The most distinctive residue in this site is a glutamine near the end of a target helix, because a single serine in the nanobody hydrogen-bonds to both its side chain and its backbone. The glutamine belongs to an XRE family transcriptional regulator from Spirochaetota, and the binder is a nanobody (VHH). Every statement here about structure or binding, outcomes included, rests on computational prediction and not on measurement.

Target sequence: MKNREIGQAIKELRLQKNMTQEELIEKADLSRSQLYYIESGRRTPRLPTIYSICAALELTFLEFVHYLYRYSPTSSTPSISSIDAPGATIG

Starting nanobody sequence: QVQLQESGGGLVEAGGSLRLSCLGSGLFDETIAMGWFRQAPGKEREFVASILFLFDRTNYADSVKGRFTISRDNAKNTVYLQMSSLKPEDTAVYYCAGLRRGQDYVWGQGTQVTVSS

This is the structural model for those sequences.
């Protein structure tokens, strides 16, 4: 559930900016396999990778977390605990 | 089912302006962004502009930056494309597109824009 929500959000935000996976790979300094597994929900990106993706998407980390929270299918469940909660991330 | 309807297309002289509208109806709650694409005869459909609903963040193709503005009506499911300084190469069918939760694009039927020299 957690990886699916994060991967789905990254894909949606990339598509809204009309970015190909290759463009995001280049801007965020990822490998093709990293992004493929992240967007398909097969891997949860680590925090440094999330920061790189946010920078490439021209979003702050806080904006990305707000996007996840706003569009979480389990808004009554602490779905933000499956990524760094706002108070749990120093950075 | 979400449906999109474009309007506002037409014939305009080079240097002129047009405003396109896209009205969304149906199950619109899962739409996270809307955009405009265009297709000239014999060419692939290309991106023009998009707006992300949560933050009203906009994105534009390089060929239209500074000339086109995407916006939305906060009270309605309507997105606008204000086109200024139009050029003959802007001639195309303009399609509204909605990006839905879960990655399904929804497309309108298109509206013709013709820019005469």
């Amino acid at each position: 559930m957690k990886n699916r929500e994060i991967g789905q959000a990254i894909k949606e935000l990339r598509l809204q900016k009309n970015m190909t996976q290759e463009e995001l790979i280049e801007k965020a300094d990822l490998s093709r396999s990293q992004l493929y597994y992240i967007e398909s929900g097969r891997r949860t990106p680590r925090l440094p990778t999330i920061y790189s993706i946010c920078a490439a998407l021209e979003l702050t980390f806080l904006e990305f977390v707000h996007y996840l929270y706003r569009y979480s299918p389990t808004s009554s469940t602490p779905s933000i605990s499956s990524i760094d909660a706002p108070g749990a991330t120093i950075g | 089912q979400v449906q999109l309807q474009e309007s506002g297309g037409g014939l305009v002289e080079a240097g002129g302006s047009l405003r396109l509208s896209c009205l969304g109806s149906g199950l619109f709650d899962e739409t996270i962004a809307m955009g405009w694409f265009r297709q000239a005869p014999g060419k692939e459909r290309e991106f023009v502009a998009s707006i992300l609903f949560l933050f009203d963040r906009t994105n534009y193709a390089d060929s239209v930056k500074g000339r086109f503005t995407i916006s939305r009506d906060n009270a309605k499911n309507t997105v606008y494309l204000q086109m200024s300084s139009l050029k003959p190469e802007d001639t195309a069918v303009y399609y509204c597109a909605g990006l839905r939760r879960g990655q399904d694009y929804v497309w309108g039927q298109g509206t013709q824009v013709t820019v005469s020299s």

Numbering runs sequentially along each chain. The glutamine is the target's Q16, and the serine is the binder's S50, in CDR2. Around that polar centre the surface is mixed. The target's L13 and L15 offer greasy contacts, E12 and E63 carry negative charge, and H66, Y67, R70 and Y71 line another part of the site. In the starting template, CDR2 does much of the work: L52 lies against L13 and Q16, L54 against Y67, R70 and Y71, F55 against E63, and R57 forms a salt bridge with E63. From CDR3, L99 covers E12 and L15, while R101 pairs its charge with E12 and hydrogen-bonds to the backbone of Y71. Each design below is compared with the template of the moment, meaning the best design so far.

The first design combines A33G in CDR1 with Y105W in CDR3. After A33G + Y105W, the binder is predicted to show a gain in affinity over the template, so both mutations are carried forward. A33 touches the target's Q16, and G33 has no lasting contact. Y105 hydrogen-bonds to the backbone of L15 and rests against that leucine; W105 keeps both interactions and reaches Q16 as well. The larger aromatic surface of tryptophan may help, but the two mutations arrive together and their effects can't be separated.

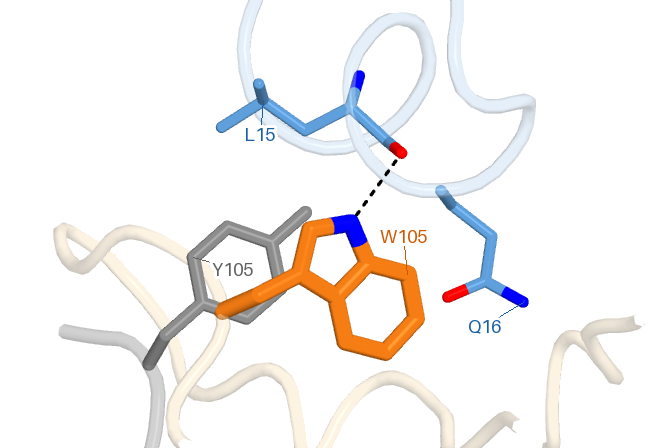
Close-up of Y105W, with the old side chain in gray, the new one in orange and the target's L15 and Q16 in blue. Throughout, dashed lines are the polar contacts of just the one model drawn; the text goes by what most predictions agree on, which may be fewer bonds.

Next comes L99G, in CDR3. Its predicted consequence for complex formation is a large loss, and the template stays as it is. L99 lies against the target's L15 and Q16, and with glycine there the model no longer settles on a binding arrangement it can trust. The likely reason is size: glycine has no side chain with which to cover the greasy surface of L15.

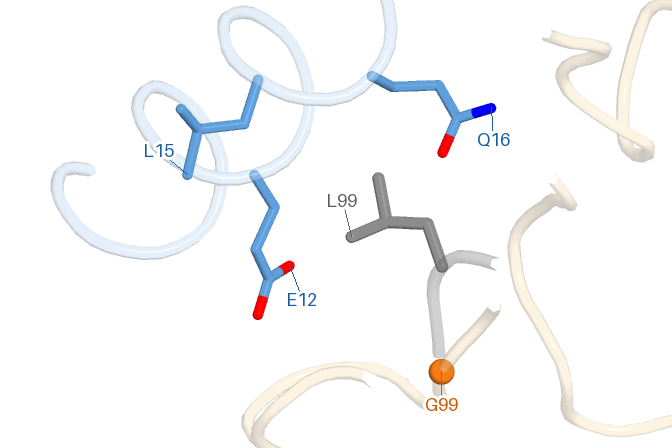
Close-up of L99G, shown with the target's E12, L15 and Q16.

The following design changes two CDR3 neighbours, R101H + G102D. With both in place, the binder is expected to fall far short of the template, which is kept. R101 makes a salt bridge with the target's E12, touches Y71 and hydrogen-bonds to its backbone, while G102 uses its own backbone to hydrogen-bond to E12. The variant yields no dependable pose. Placing the negative charge of aspartate close to E12 is a plausible problem, though the pair doesn't show which mutation matters more.

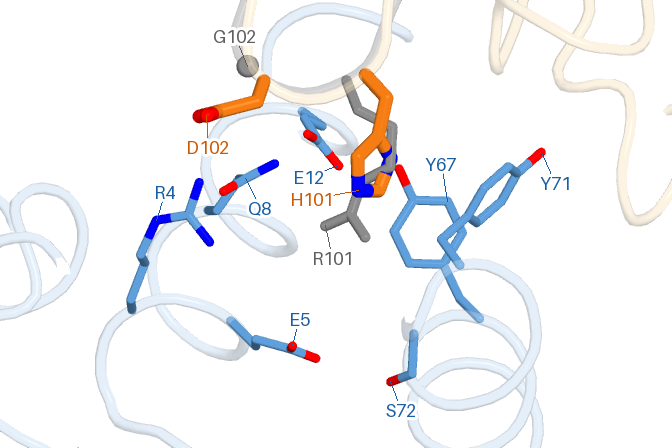
Close-up of R101H + G102D, laid onto the earlier design's pose, with the target's R4, E5, Q8, E12, Y67, Y71 and S72.

I32W enlarges a CDR1 side chain. After I32W, the binder is predicted to show a large loss in affinity relative to the template, so I32 remains. In the template, I32 sits against the target's E12, Y67 and Y71. With tryptophan, the prediction finds no placement worth trusting, probably because so large a ring system doesn't fit where isoleucine does.

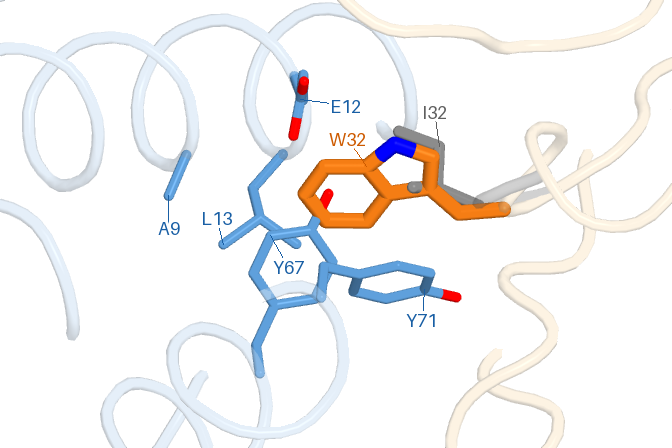
Close-up of I32W, laid onto the earlier design's pose, with the target's A9, E12, L13, Y67 and Y71.

I32L is a much gentler mutation at the same position. Its computed consequence for complex formation is still a loss, though not one described as large, and the template is unchanged. L32 touches the same target residues as I32, namely E12, Y67 and Y71. Elsewhere, L99 gains contact with E12 and D104 gains a salt bridge with K11, while W105 loses its hydrogen bond to the backbone of L15. Leucine and isoleucine are equal in size and differ in shape, so shape may matter here, but the contacts don't settle it.

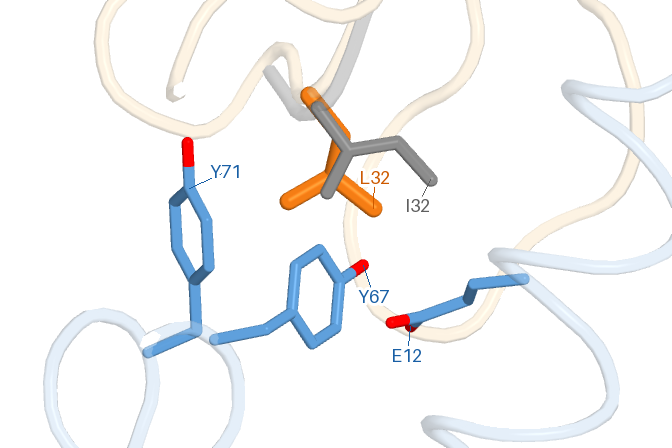
Close-up of I32L, shown with the target's E12, Y67 and Y71.

D104Y replaces a small acidic residue in CDR3 with a large aromatic one. With D104Y in place, the binder is predicted to underperform the template, and D104 is retained. D104 itself makes only marginal contact with the target's L15, and Y104 makes none that lasts. The visible change is next door, where W105 gives up both its hydrogen bond to the backbone of L15 and its contact with that side chain. The bulk of tyrosine may disturb this neighbour.

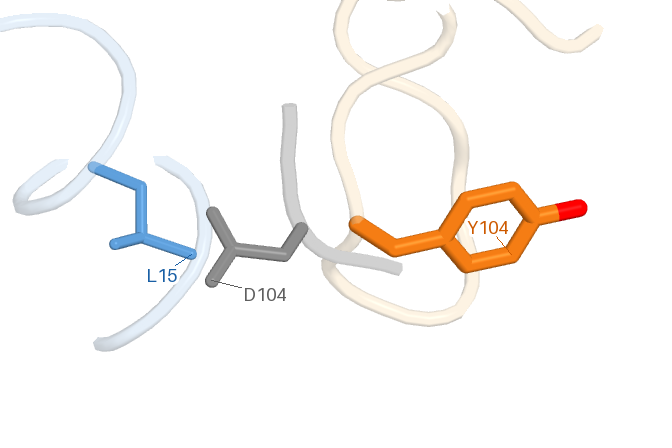
Close-up of D104Y, shown with the target's L15.

L52F is a greasy-for-greasy swap in CDR2. After L52F, the binder is modelled as suffering a large loss in affinity against the template, which carries on unchanged. L52 covers the target's L13 and Q16. Phenylalanine is just as nonpolar, yet no convincing pose emerges, so the issue is more likely its larger, flat ring than any lack of greasiness.

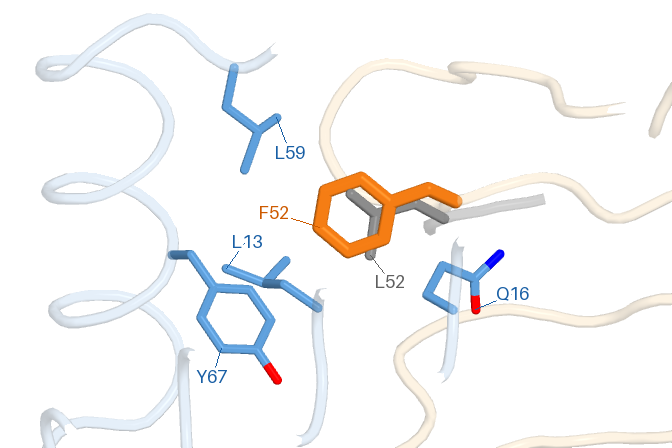
Close-up of L52F, shown with the target's L13, Q16, L59 and Y67.

R57Y removes a positive charge from CDR2. The predicted consequence for complex formation is a large loss, and R57 stays. This arginine forms a salt bridge with the target's E63 and hydrogen-bonds to the backbone of E58. Tyrosine is neutral and can't replace the salt bridge, which probably contributes to the absence of a reliable pose.

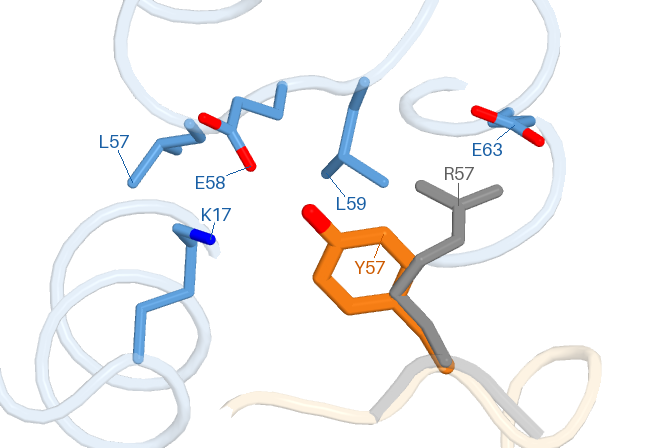
Close-up of R57Y, laid onto the earlier design's pose, with the target's K17, L57, E58, L59 and E63.

L54R + W105Y joins a CDR2 mutation to a return to the original tyrosine in CDR3. With both in place, the binder is expected to underperform the template by a wide margin, so neither is kept. L54 rests against the target's H66, Y67 and R70, and W105 contacts L15 and Q16; the variant gives no trustworthy pose. Arginine brings a positive charge close to the target's own R70, a likely source of repulsion, but the share due to W105Y remains unknown.

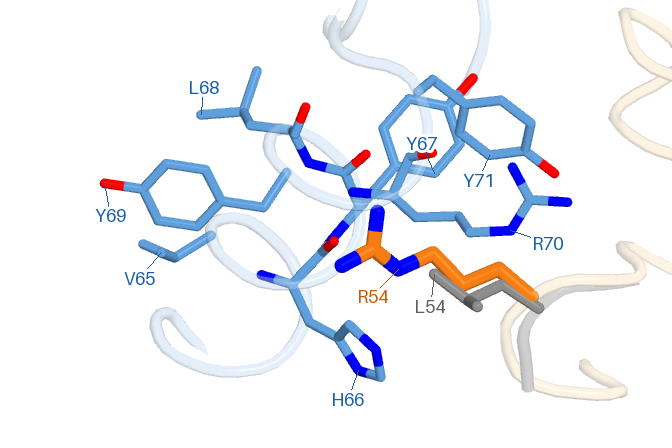
Close-up of L54R, laid onto the earlier design's pose, with the target's V65, H66, Y67, L68, Y69, R70 and Y71.

F55K trades an aromatic ring in CDR2 for a charged chain. After F55K, the binder is predicted to show a large loss in affinity relative to the template, and F55 stays. F55 lies over the target's L59, E63 and H66. K55 grazes only H66, the whole binding pose shifts, and contacts made by L52 and W105 are lost too. Lysine has no aromatic face to cover this patch, and the nearby negative charge of E63 evidently doesn't make up for that in the model.

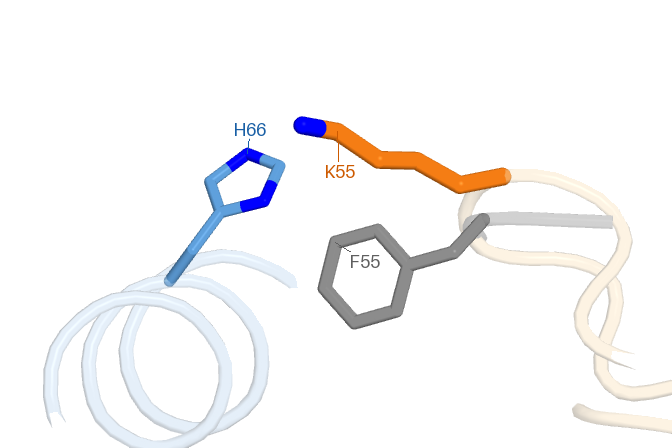
Close-up of F55K, with the old binder laid onto the new pose and the target's H66 drawn.

Q103G shortens a side chain in CDR3. Its computed consequence for complex formation is a gain, and Q103G joins the template. Q103 has only a fleeting contact with the target's L15, while G103 lightly meets K11, E12 and L15. I32 gains contact with Q16, yet W105 loses its listed contacts with L15 and Q16. On contacts alone the gain is unexplained; losing a side chain that does little at the interface may simply cost little.

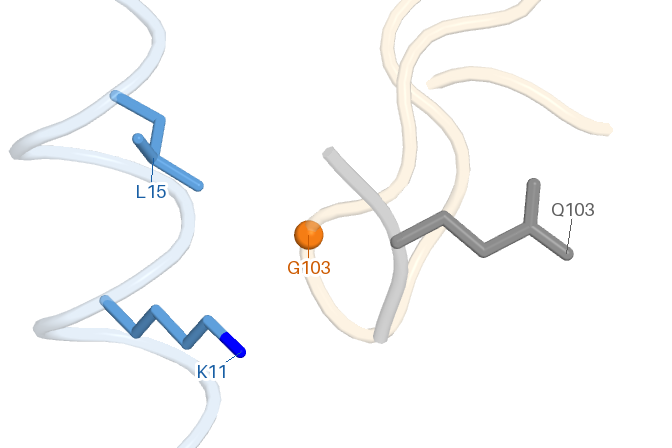
Close-up of Q103G, shown with the target's K11 and L15.

I32V trims the CDR1 side chain slightly. With I32V in place, the binder is predicted to outperform the template, and it becomes the new one. V32 keeps I32's contacts with the target's E12, Y67 and Y71 but not the one with Q16. Around it, S50 gains a hydrogen bond to Q16, the backbone of R57 gains another, and N59 now touches K17, while the backbone of I51 loses its hydrogen bond to Q16. The smaller side chain may let CDR2 settle better around the glutamine.

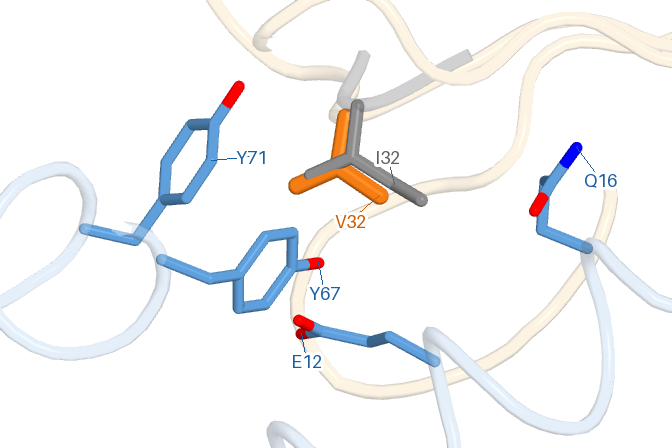
Close-up of I32V, shown with the target's E12, Q16, Y67 and Y71.

I51L + L52G alters two adjacent CDR2 residues. After I51L + L52G, the binder is predicted to show a loss in affinity relative to the template, which is kept. L52 lies against the target's L13, Q16 and Y67, whereas G52 only brushes Q16. I51 has little contact to begin with, and L51 has none that persists. S50 and the backbone of R57 each lose a hydrogen bond to Q16. The missing leucine side chain at 52 is a reasonable suspect, but I51L can't be excluded.

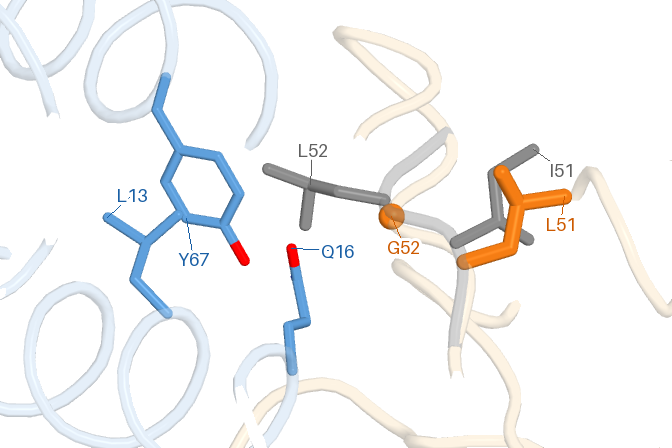
Close-up of I51L + L52G, shown with the target's L13, Q16 and Y67.

S50Y acts directly on the serine that holds the glutamine. The predicted consequence for complex formation is a large loss, and S50 stays. S50 hydrogen-bonds to both the side chain and the backbone of the target's Q16. Y50 only rests against Q16, L52 loses L13, and the backbone of R57 loses its hydrogen bond to Q16. Tyrosine also carries a hydroxyl, so its far greater size is the likelier obstacle.

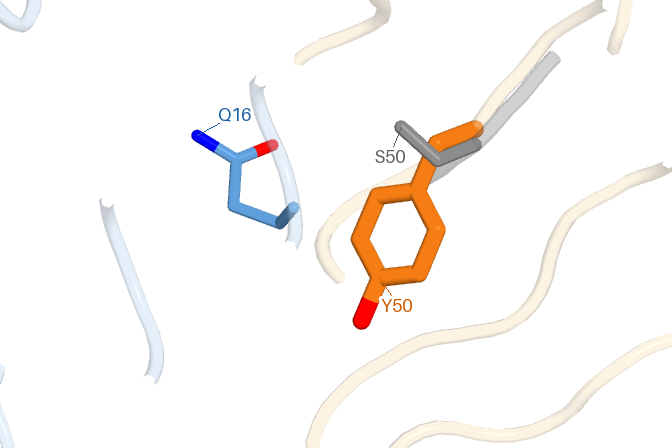
Close-up of S50Y, shown with the target's Q16.

R101F puts an aromatic ring in place of the CDR3 arginine. With R101F in place, the binder is expected to fall far below the template, so R101 remains. R101 now touches the target's Y71 and hydrogen-bonds to its backbone. Phenylalanine can't form that side-chain hydrogen bond, which may be why no credible pose appears.

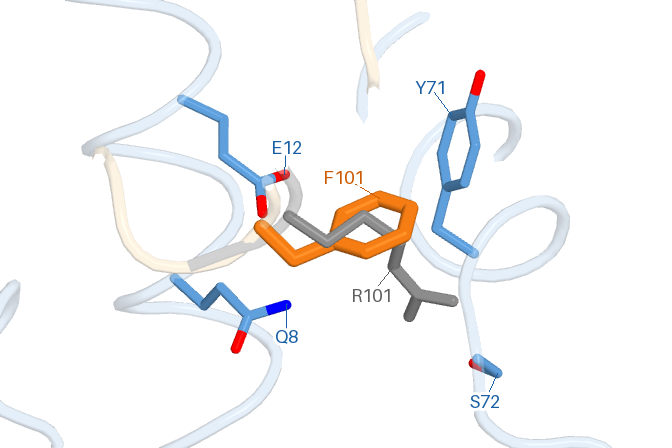
Close-up of R101F, laid onto the earlier design's pose, with the target's Q8, E12, Y71 and S72.

V32Y + T58Q pairs a CDR1 mutation with one in CDR2. After V32Y + T58Q, the binder is predicted to show a large loss in affinity against the template, and neither mutation is adopted. Y32 keeps V32's contacts with the target's E12, Y67 and Y71 and even adds a hydrogen bond to the backbone of E12. T58 has only a slight contact with Q16, and Q58 has none that lasts. The contacts don't explain the drop; the bulk of tyrosine may be costly, but T58Q could contribute.

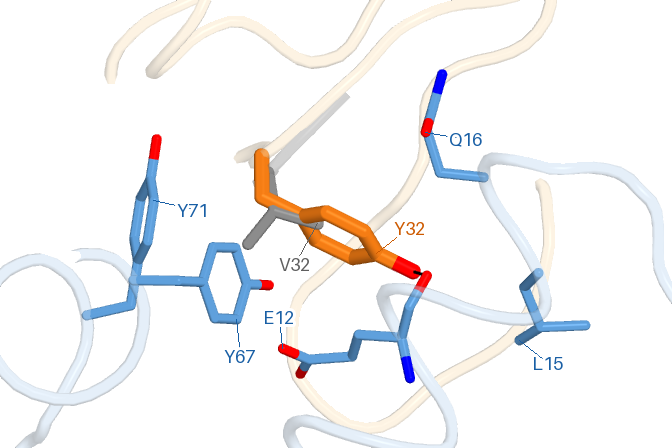
Close-up of V32Y, shown with the target's E12, L15, Q16, Y67 and Y71.

The overall best is therefore the template carrying I32V, A33G, Q103G and Y105W, predicted to be far better than the starting nanobody.

Final nanobody sequence: QVQLQESGGGLVEAGGSLRLSCLGSGLFDETVGMGWFRQAPGKEREFVASILFLFDRTNYADSVKGRFTISRDNAKNTVYLQMSSLKPEDTAVYYCAGLRRGGDWVWGQGTQVTVSS

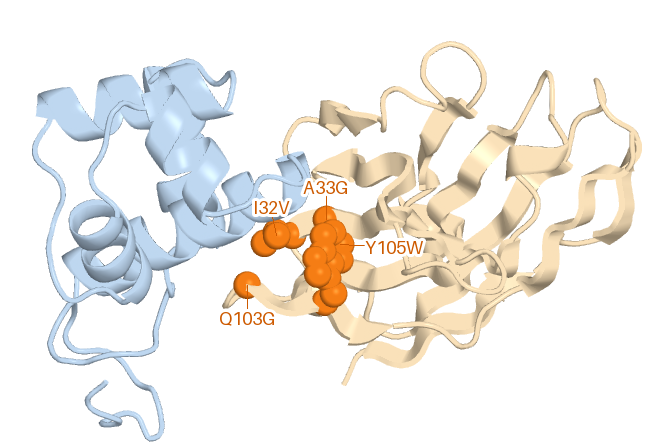
The whole final complex, with the target in pale blue, the binder in pale orange and the side chains that differ from the start as orange spheres.

What this target wants, as far as the predictions show, is a small polar residue at the centre with well-fitted greasy and charged residues around it. They favor serine at 50, where it hydrogen-bonds to the target's Q16, and disfavor tyrosine. At 52, leucine suits L13, Q16 and Y67: phenylalanine fares much worse, and glycine also loses out, though only alongside I51L. Position 55 favors the aromatic ring of phenylalanine over L59, E63 and H66, not lysine. Position 57 favors arginine, which hydrogen-bonds around Q16, L57 and E58, over tyrosine.

In CDR3, the predictions favor leucine at 99 against E12, L15 and Q16, and arginine at 101, where phenylalanine alone does badly and histidine does badly together with G102D. Position 32 favors a compact, branched greasy side chain: valine ranks above isoleucine, and isoleucine above both leucine and tryptophan. Tyrosine there also fails to help, though it is tested only with T58Q. Glycine is favored over glutamine at 103, and aspartate over tyrosine at 104. Tryptophan at 105 and glycine at 33 come with a gain as a pair, so their separate worth stays open, as does the harm of arginine at 54, seen only with W105Y. Above all, the predictions advise against adding bulk near Q16 or giving up the greasy and charged side chains that surround it.